# Shaping a nanobody against an antibiotic biosynthesis monooxygenase

The starting design is a 122-residue nanobody that sets all three of its binding loops, CDR1 to CDR3, against an antibiotic biosynthesis monooxygenase from Acidobacteriota. Nothing here is measured experimentally: structures and binding effects alike are computational predictions.

Target sequence: MAKMVLGVVARILAKPGRVVVVREGLTALLAPTRREPGCVTYQLMQNAQDPSDFTFYEQWTDAAALDAHSQSAHIAAAFSQLGDHLAAPPAVRRYSYIQP

Starting design: QVQLVESGGGSVQPGESLRLSCQASGRDFWLYNMAWYRQAPGKQRELVARISFLGSERYGDSAWGRFTISRDNTRNTVYLQMTSLNVEDTAVYYCNGKRVSGSSPSERRNYWGRGTQVTVSS

The two are predicted to dock like this:
Amino acid sequence: MAKMVLGVVARILAKPGRVVVVREGLTALLAPTRREPGCVTYQLMQNAQDPSDFTFYEQWTDAAALDAHSQSAHIAAAFSQLGDHLAAPPAVRRYSYIQP
Amino acid sequence: QVQLVESGGGSVQPGESLRLSCQASGRDFWLYNMAWYRQAPGKQRELVARISFLGSERYGDSAWGRFTISRDNTRNTVYLQMTSLNVEDTAVYYCNGKRVSGSSPSERRNYWGRGTQVTVSS
């Protein structure tokens, strides 16, 4: 029984004054991403102490699903449109789950 | 527009390692999907490894398990760490970049470096 899902944490930091446009752009990714083959979890969180700081918590069935996600039209369009509103390039980290 | 310059090629013996670097210049490097290709004499150019702008990695059959692609968006650099090299890895290695999306068709085209030679011989 395979099931080594891949974990992903992506941090997105909005520039001052750009929180609303960034939140809206990131929120719009939720539905299309959740419909992608191999998307197990795709959740958007906002830092309770810093509203400019957003985090995606993600799980994918395998590397191929994550690769297809990274090349999808909705991801490309969103980040091209959001780029000038971000304080830094997104910080994306991939994880393997540790089994006890 | 982006310009790509490869470095780190050279001559090595079978079993040795090399690390290739690709330095990008231009705006918005982090929005580029990046890849390494190679072309041996008399053969077609083939994909070695690719890394998406979000860091997702894929490898060609000949590279799997031996080569690692990585990127550093703070240095505008893509790397190819090659280990366990053999004579069949002898080729010119090319860096490739394509912007995920752009404001014009010319910004979305493929960009290529000039290549760096890797030679594996005993």

Numbering runs sequentially along each chain, without an antibody scheme. Residues belong to the binder unless marked as the target's.

In CDR1, Trp30 lies across target Phe79, Gly83, Leu86, Pro89 and Pro90, and Leu31 also meets that phenylalanine. In CDR2, Arg50, Ser56 and Arg58 gather around target Asp67, Ser52 hydrogen-bonds to target Ser70, and Phe53 rests on target Ile75 and Phe79. The backbone of Leu54 and Gly55 hydrogen-bonds to target Arg94. In CDR3, Val100 touches target Ala76.

## Step 1: Ser52Glu/Arg58Lys

If the Ser52Glu/Arg58Lys variant were built, would it beat the starting design at binding?

Prediction: Probably not; it would fall far short. Ser52 originally hydrogen-bonds to target Ser70, and Arg58 leans on target Asp67. The variant cannot be placed reliably, so its contacts are unknown. Glutamate may be too long, or unwelcome near that aspartate, but neither substitution is isolated.

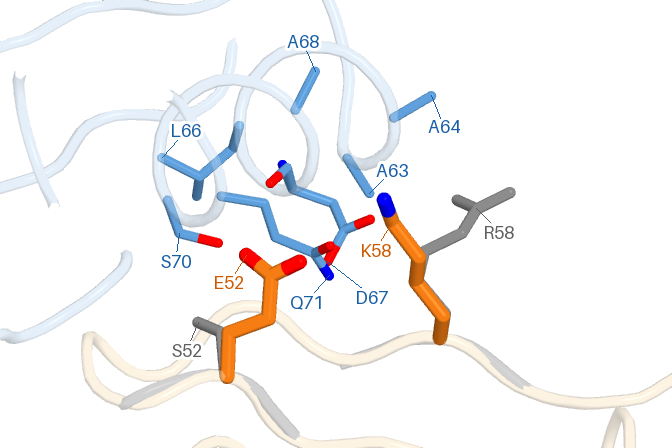
Ser52Glu/Arg58Lys laid onto the earlier pose, with old side chains gray, new ones orange and target residues, including Asp67 and Ser70, blue. Dashes in these pictures mark polar contacts in a single prediction; some don't hold up in repeat predictions, and the text doesn't count them.

## Step 2: Ser56Ile

Does Ser56Ile confer improved recognition of the target?

Prediction: Yes, modelled recognition improves. Serine touches target Leu66 and hydrogen-bonds to target Asp67. Isoleucine gives up the hydrogen bonding but nestles against target Leu66, Asp67, Ser70 and Arg94. Leu54 also gains target Pro90 and Val92, while Gly55 loses its backbone hydrogen bond. Broader nonpolar packing apparently outweighs the polar losses, and this becomes the running best.

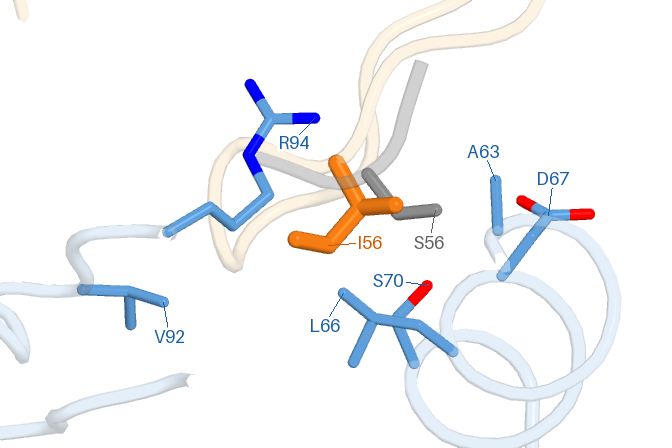
Ser56Ile among target Leu66, Asp67, Ser70 and Arg94.

## Step 3: Ile56Thr/Val100Thr

Would Ile56Thr/Val100Thr be a step backward for this binder?

Prediction: Yes, computed binding worsens. Of isoleucine's partners, Thr56 keeps only target Asp67, and Thr100 merely grazes target Ala76 and Ser80. Leu54 leaves target Pro90 and Val92, and a salt bridge from Glu57 to target Arg94 disappears. Both substitutions put a hydroxyl into a hydrocarbon contact, which may loosen the fit.

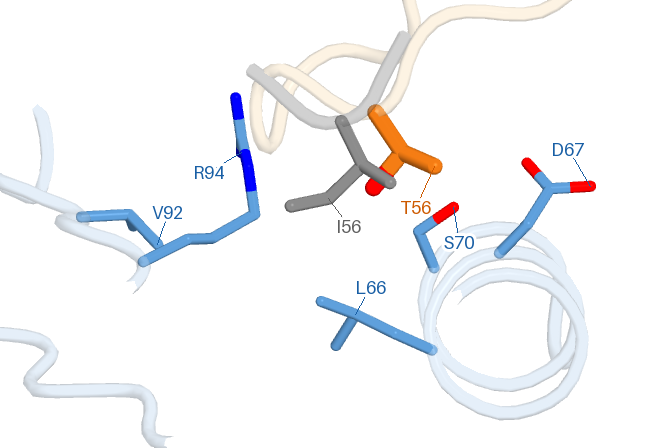
Ile56Thr beside target Leu66, Asp67, Ser70 and Arg94.

## Step 4: Trp30Val

Would Trp30Val count as an affinity-maturing change?

Prediction: No, it sharply erodes predicted affinity. Tryptophan spans target Phe79, Gly83, Pro89 and Pro90, bridging a helix and a loop. With valine, no dependable binding arrangement emerges. Such a short side chain probably cannot cover this broad nonpolar patch.

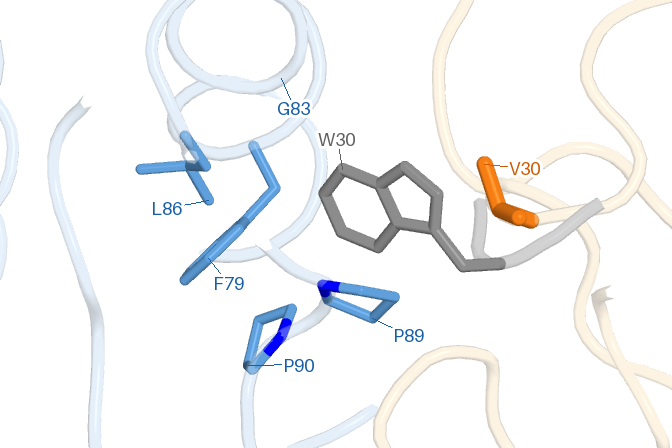
Trp30Val with target Phe79, Gly83, Leu86, Pro89 and Pro90.

## Step 5: Asn33Ser

Does binding survive Asn33Ser intact?

Prediction: No, it is expected to weaken. At this CDR1 position, asparagine and serine both just brush target Gln71, so the contacts do not explain the loss.

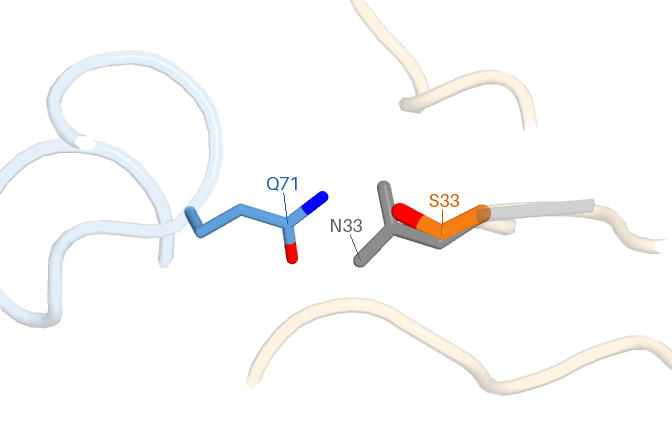
Asn33Ser near target Gln71.

## Step 6: Asn33Lys/Arg50Lys/Ser101Leu

How does Asn33Lys/Arg50Lys/Ser101Leu affect the thermodynamic favourability of binding?

Prediction: Computed favourability goes down. Position 33 still only skims target Gln71, while Leu101 in CDR3 trades serine's contact with target Ala76 for target Ala77 and Ser80. Lys50 loses arginine's salt bridge to target Asp67, perhaps because lysine has the charge without the reach. That is a plausible cause, though the other substitutions may contribute.

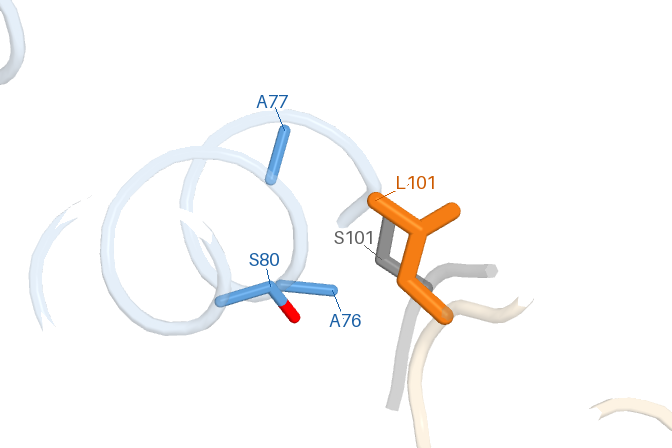
Ser101Leu alongside target Ala76, Ala77 and Ser80.

## Step 7: Phe53Val

Assuming the Phe53Val variant were built, would it outbind the running best?

Prediction: Probably not; it would fall short. Phenylalanine covers target Ile75 and Phe79, whereas valine reaches only the latter. Leu54 picks up both but leaves target Pro90, and framework Asn73 meets target Pro89. These adjustments seem unable to replace the aromatic ring.

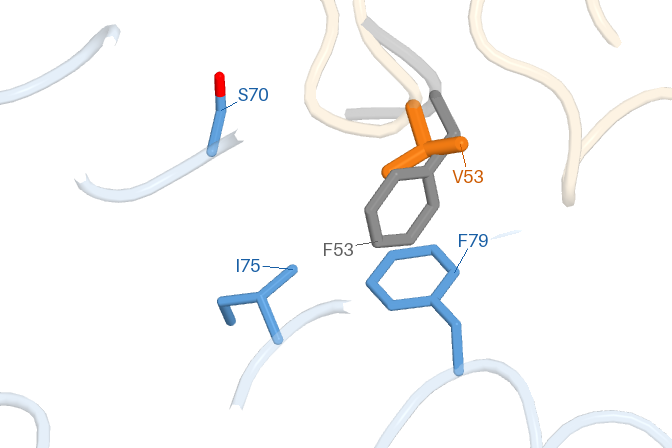
Phe53Val facing target Ser70, Ile75 and Phe79.

## Step 8: Arg58Pro/Gly102Ala

Does Arg58Pro/Gly102Ala improve recognition of the target?

Prediction: Yes, recognition is expected to improve. Pro58 stays against target Asp67, though without the salt bridge arginine makes in the running best. In CDR3, where glycine has no lasting partner, Ala102 gains a backbone hydrogen bond to target Ser80. Both substitutions restrict backbone motion and may steady their loops, but neither can be credited alone. Both are carried forward.

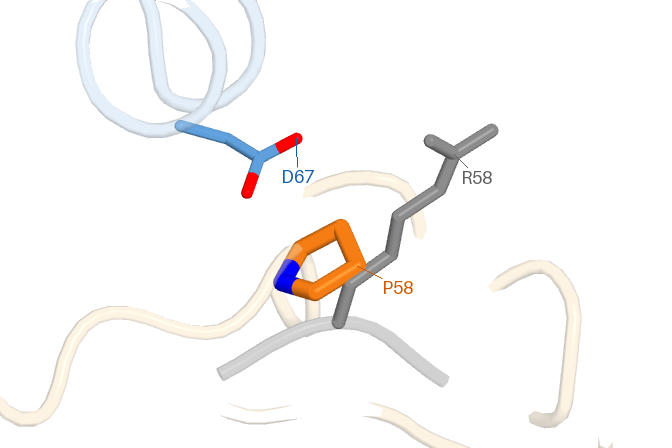
Arg58Pro next to target Asp67.

## Step 9: Leu31Glu/Ser52Gln/Leu54Arg

Would Leu31Glu/Ser52Gln/Leu54Arg set this binder back?

Prediction: Yes, modelled binding worsens greatly. Beforehand, Leu31 touches target Phe79, Ser52 hydrogen-bonds to target Ser70, and Leu54 fits against target Ser70, Pro90 and Val92. Afterward, the binder's placement is too uncertain to read. Charging nonpolar contacts while enlarging a small polar residue probably disrupts the fit in several places.

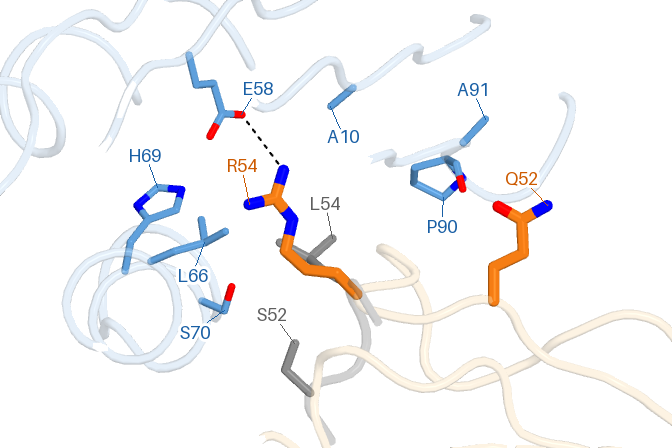
Ser52Gln/Leu54Arg near target Leu66, His69, Ser70 and Pro90.

## Step 10: Leu54Met

Would Leu54Met be considered affinity-maturing?

Prediction: No, it erodes computed affinity. Methionine keeps the contact with target Ser70 but loses target Pro90 and Val92. Both side chains are hydrophobic, so leucine's branched shape appears to matter here.

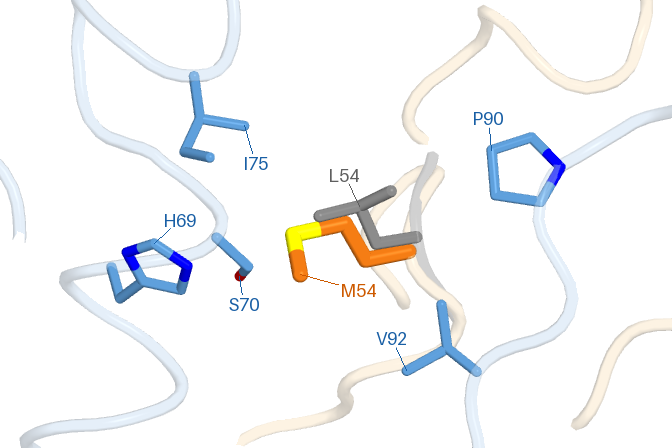
Leu54Met amid target Ser70, Pro90 and Val92.

## Step 11: Ser103Leu

Does binding come through Ser103Leu intact?

Prediction: Yes, predicted binding is about the same. Neither residue at this CDR3 position keeps in touch with the target, so the added hydrocarbon presumably has nothing to cover. The running best retains serine.

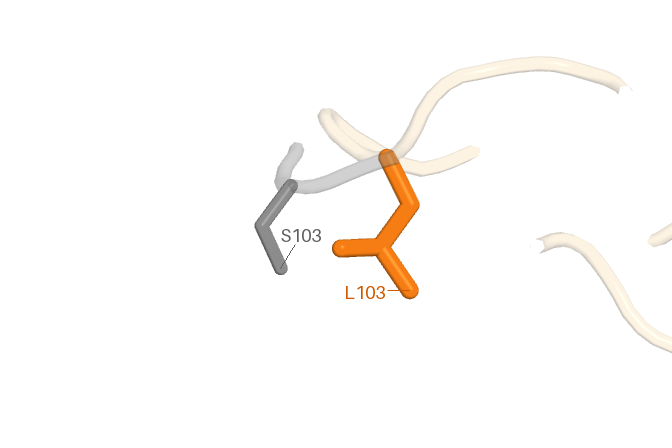
Ser103Leu, with no target residue close enough to be drawn.

## Step 12: Tyr59Glu/Lys98Val/Ser103Leu

What does Tyr59Glu/Lys98Val/Ser103Leu do to the thermodynamic favourability of binding?

Prediction: Modelled favourability goes up. Glu59 in CDR2 meets target Ala63, where tyrosine has no stable contact. Positions 98 and 103 in CDR3 remain without regular partners, and Asp28 comes near target Asp84, a potentially repulsive pairing. Since Ser103Leu alone is neutral, the gain probably involves Glu59, Val98 or both. All three substitutions enter the running best.

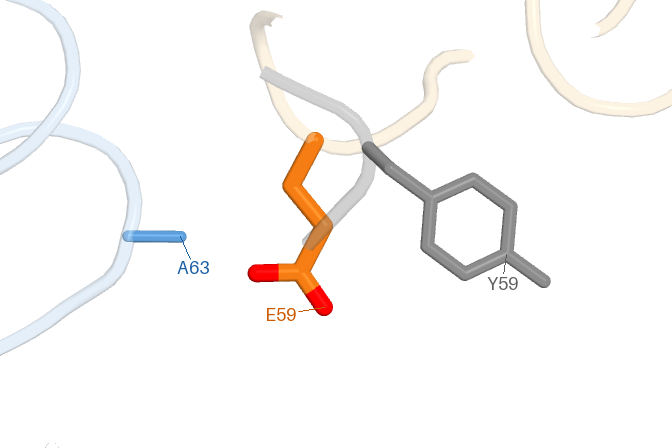
Tyr59Glu beside target Ala63.

## Step 13: Ser52Gly/Glu57Trp

If built, would Ser52Gly/Glu57Trp beat the running best at binding?

Prediction: Probably not; it would trail by a wide margin. Gly52 lacks serine's hydrogen bond to target Ser70 and only grazes target Gln71. Trp57 reduces the salt bridge with target Arg94 to a glancing touch. Asn33 gains a hydrogen bond to target Gln71, but Ile56 leaves target Asp67 and Val100 leaves target Ser80. Removing both polar anchors likely unsettles CDR2.

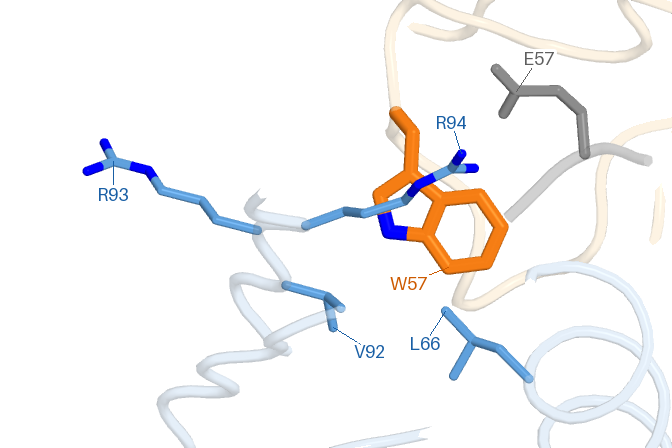
Glu57Trp near target Val92, Arg93 and Arg94, with the old binder laid onto the new pose.

## Step 14: Ser52Trp/Ile56Thr

Does Ser52Trp/Ile56Thr confer better recognition?

Prediction: No, computed recognition is far worse. Trp52 lies against target Gln71 instead of hydrogen-bonding to target Ser70, and Thr56 exchanges all of isoleucine's partners for target Val92. Arg50 loses its salt bridge, and Leu54 parts from target Ser70 and Val92. The bulky ring may displace the loop, although threonine could share the blame.

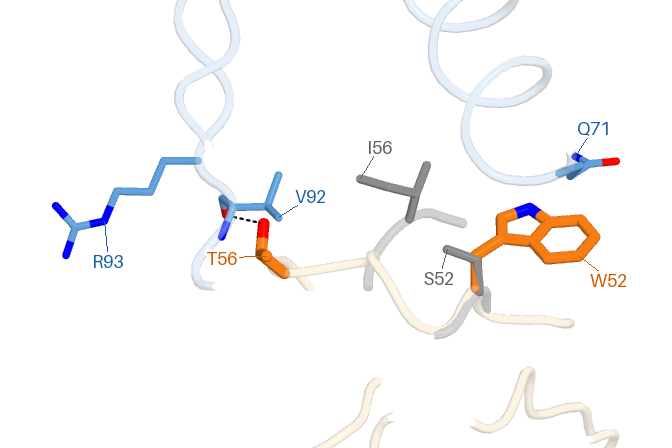
Ser52Trp/Ile56Thr with target Gln71, Val92 and Arg93, the old binder laid onto the new pose.

## Step 15: Leu54Tyr

Would Leu54Tyr be a move backward?

Prediction: Yes, expected binding worsens severely. Tyrosine keeps target Ser70 and Val92, adds target Phe79 and hydrogen-bonds to target Glu58. It loses target Pro90, and Val100 slips off target Ser80. The contacts alone hardly explain so large a drop; the rigid ring may fit poorly in a space suited to leucine.

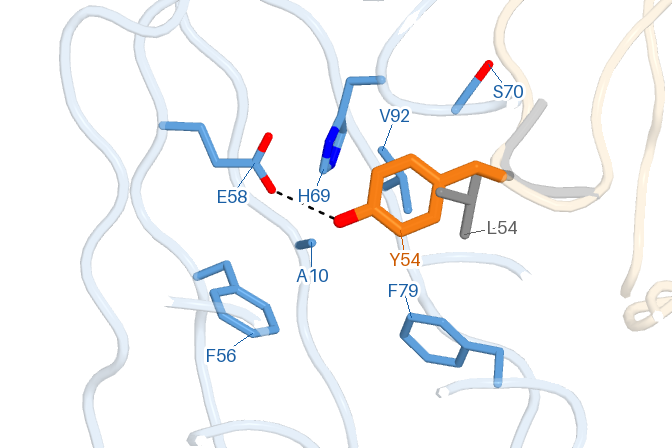
Leu54Tyr among target Glu58, Ser70, Phe79 and Val92.

## Step 16: Gly55Leu/Ile56Thr/Pro58Lys

Is Gly55Leu/Ile56Thr/Pro58Lys an affinity-maturing change?

Prediction: No, predicted affinity declines. Where glycine only skims target Arg94, Leu55 settles on target Leu66 and Asp67, while Thr56 disengages. Lys58 adds a salt bridge to target Asp67, but Arg50 and Glu57 lose theirs. Leu54 swaps target Val92 for target Ile75. The new contacts seem to come at the expense of a better CDR2 arrangement.

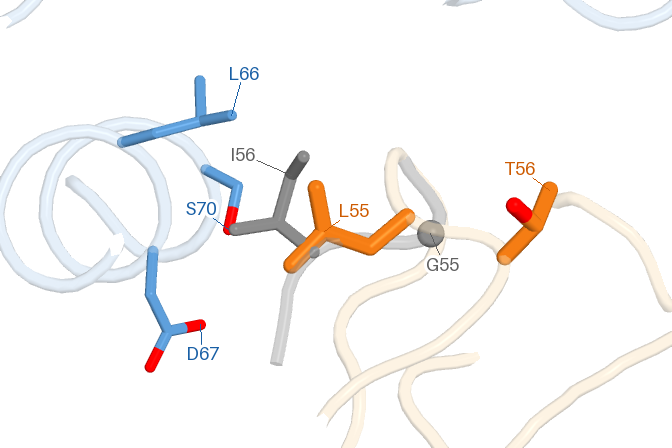
Gly55Leu/Ile56Thr by target Leu66, Asp67 and Ser70, with the old binder laid onto the new pose.

## Step 17: Arg50Lys/Pro58Glu

Does binding survive Arg50Lys/Pro58Glu unharmed?

Prediction: No, modelled binding weakens drastically. Lys50 again fails to bridge to target Asp67, only brushing target Gln71. Glu58 replaces proline's neutral contact with a negative charge beside that aspartate, and Val100 loses target Ser80. Lost attraction and added repulsion probably compound each other.

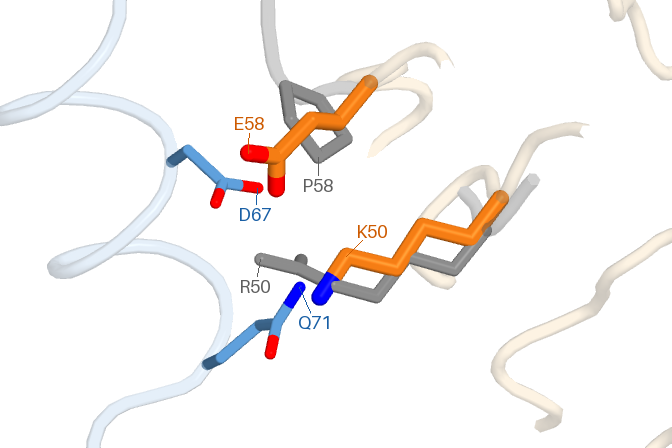
Arg50Lys/Pro58Glu near target Asp67 and Gln71.

## Step 18: Leu31Lys/Arg108Lys

How is the thermodynamic favourability of binding affected by Leu31Lys/Arg108Lys?

Prediction: It is computed to go down. Lys31 leaves target Phe79 for target Gly83 and a salt bridge with target Asp84, which Asp28 no longer crowds. However, Trp30 loses target Leu86, Val100 loses target Ser80, and position 108 in CDR3 gives up a faint touch on target Ala76. Better charge pairing apparently does not repay the lost packing.

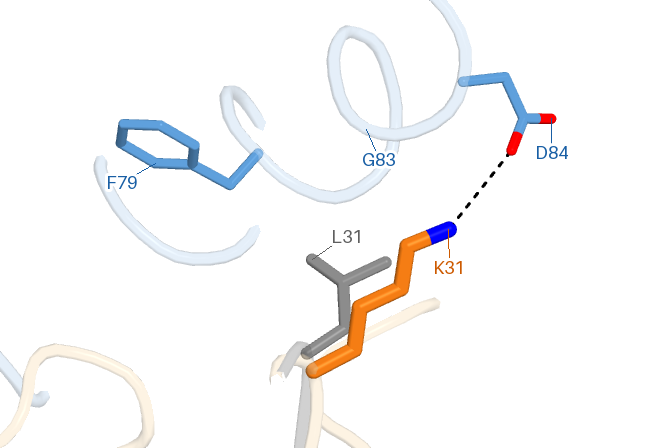
Leu31Lys with target Phe79, Gly83 and Asp84.

## Which design comes out best?

The design from step 12 is best overall, carrying Ser56Ile/Arg58Pro/Tyr59Glu/Lys98Val/Gly102Ala/Ser103Leu. It is predicted to bind far better than the starting design, and its interface is modelled with confidence.

Final design: QVQLVESGGGSVQPGESLRLSCQASGRDFWLYNMAWYRQAPGKQRELVARISFLGIEPEGDSAWGRFTISRDNTRNTVYLQMTSLNVEDTAVYYCNGVRVSALSPSERRNYWGRGTQVTVSS

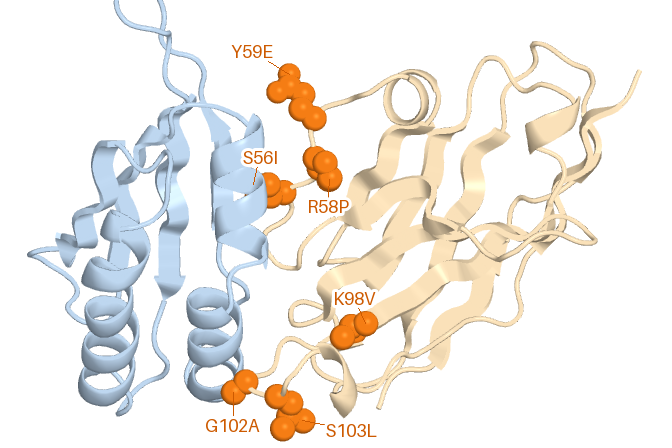
The whole final complex, with the target pale blue, the binder pale orange and side chains that differ from the start as orange spheres.

## What does this target want from a binder?

The predictions favour well-shaped hydrophobic side chains. Single substitutions support a large aromatic Trp30 over the target patch from Phe79 to Pro90, Phe53 against target Ile75 and Phe79, branched Leu54 against target Pro90 and Val92, and Ile56 between target Leu66 and Arg94. Combined substitutions suggest keeping Leu31 and Val100 nonpolar too.

They also favour polar anchors around that packing: Arg50 paired with target Asp67, small Ser52 with target Ser70, and Glu57 with target Arg94, although none is changed in isolation. Pro58 with Ala102, and Glu59 with Val98 and Leu103, are supported as groups. Asparagine is preferred to serine at position 33 for reasons that remain unclear.

The predictions argue against shrinking the aromatic residues, replacing Leu54 or Ser52, putting threonine at position 56, or placing negative charge beside target Asp67. They also discourage trading established packing for an extra hydrogen bond or salt bridge.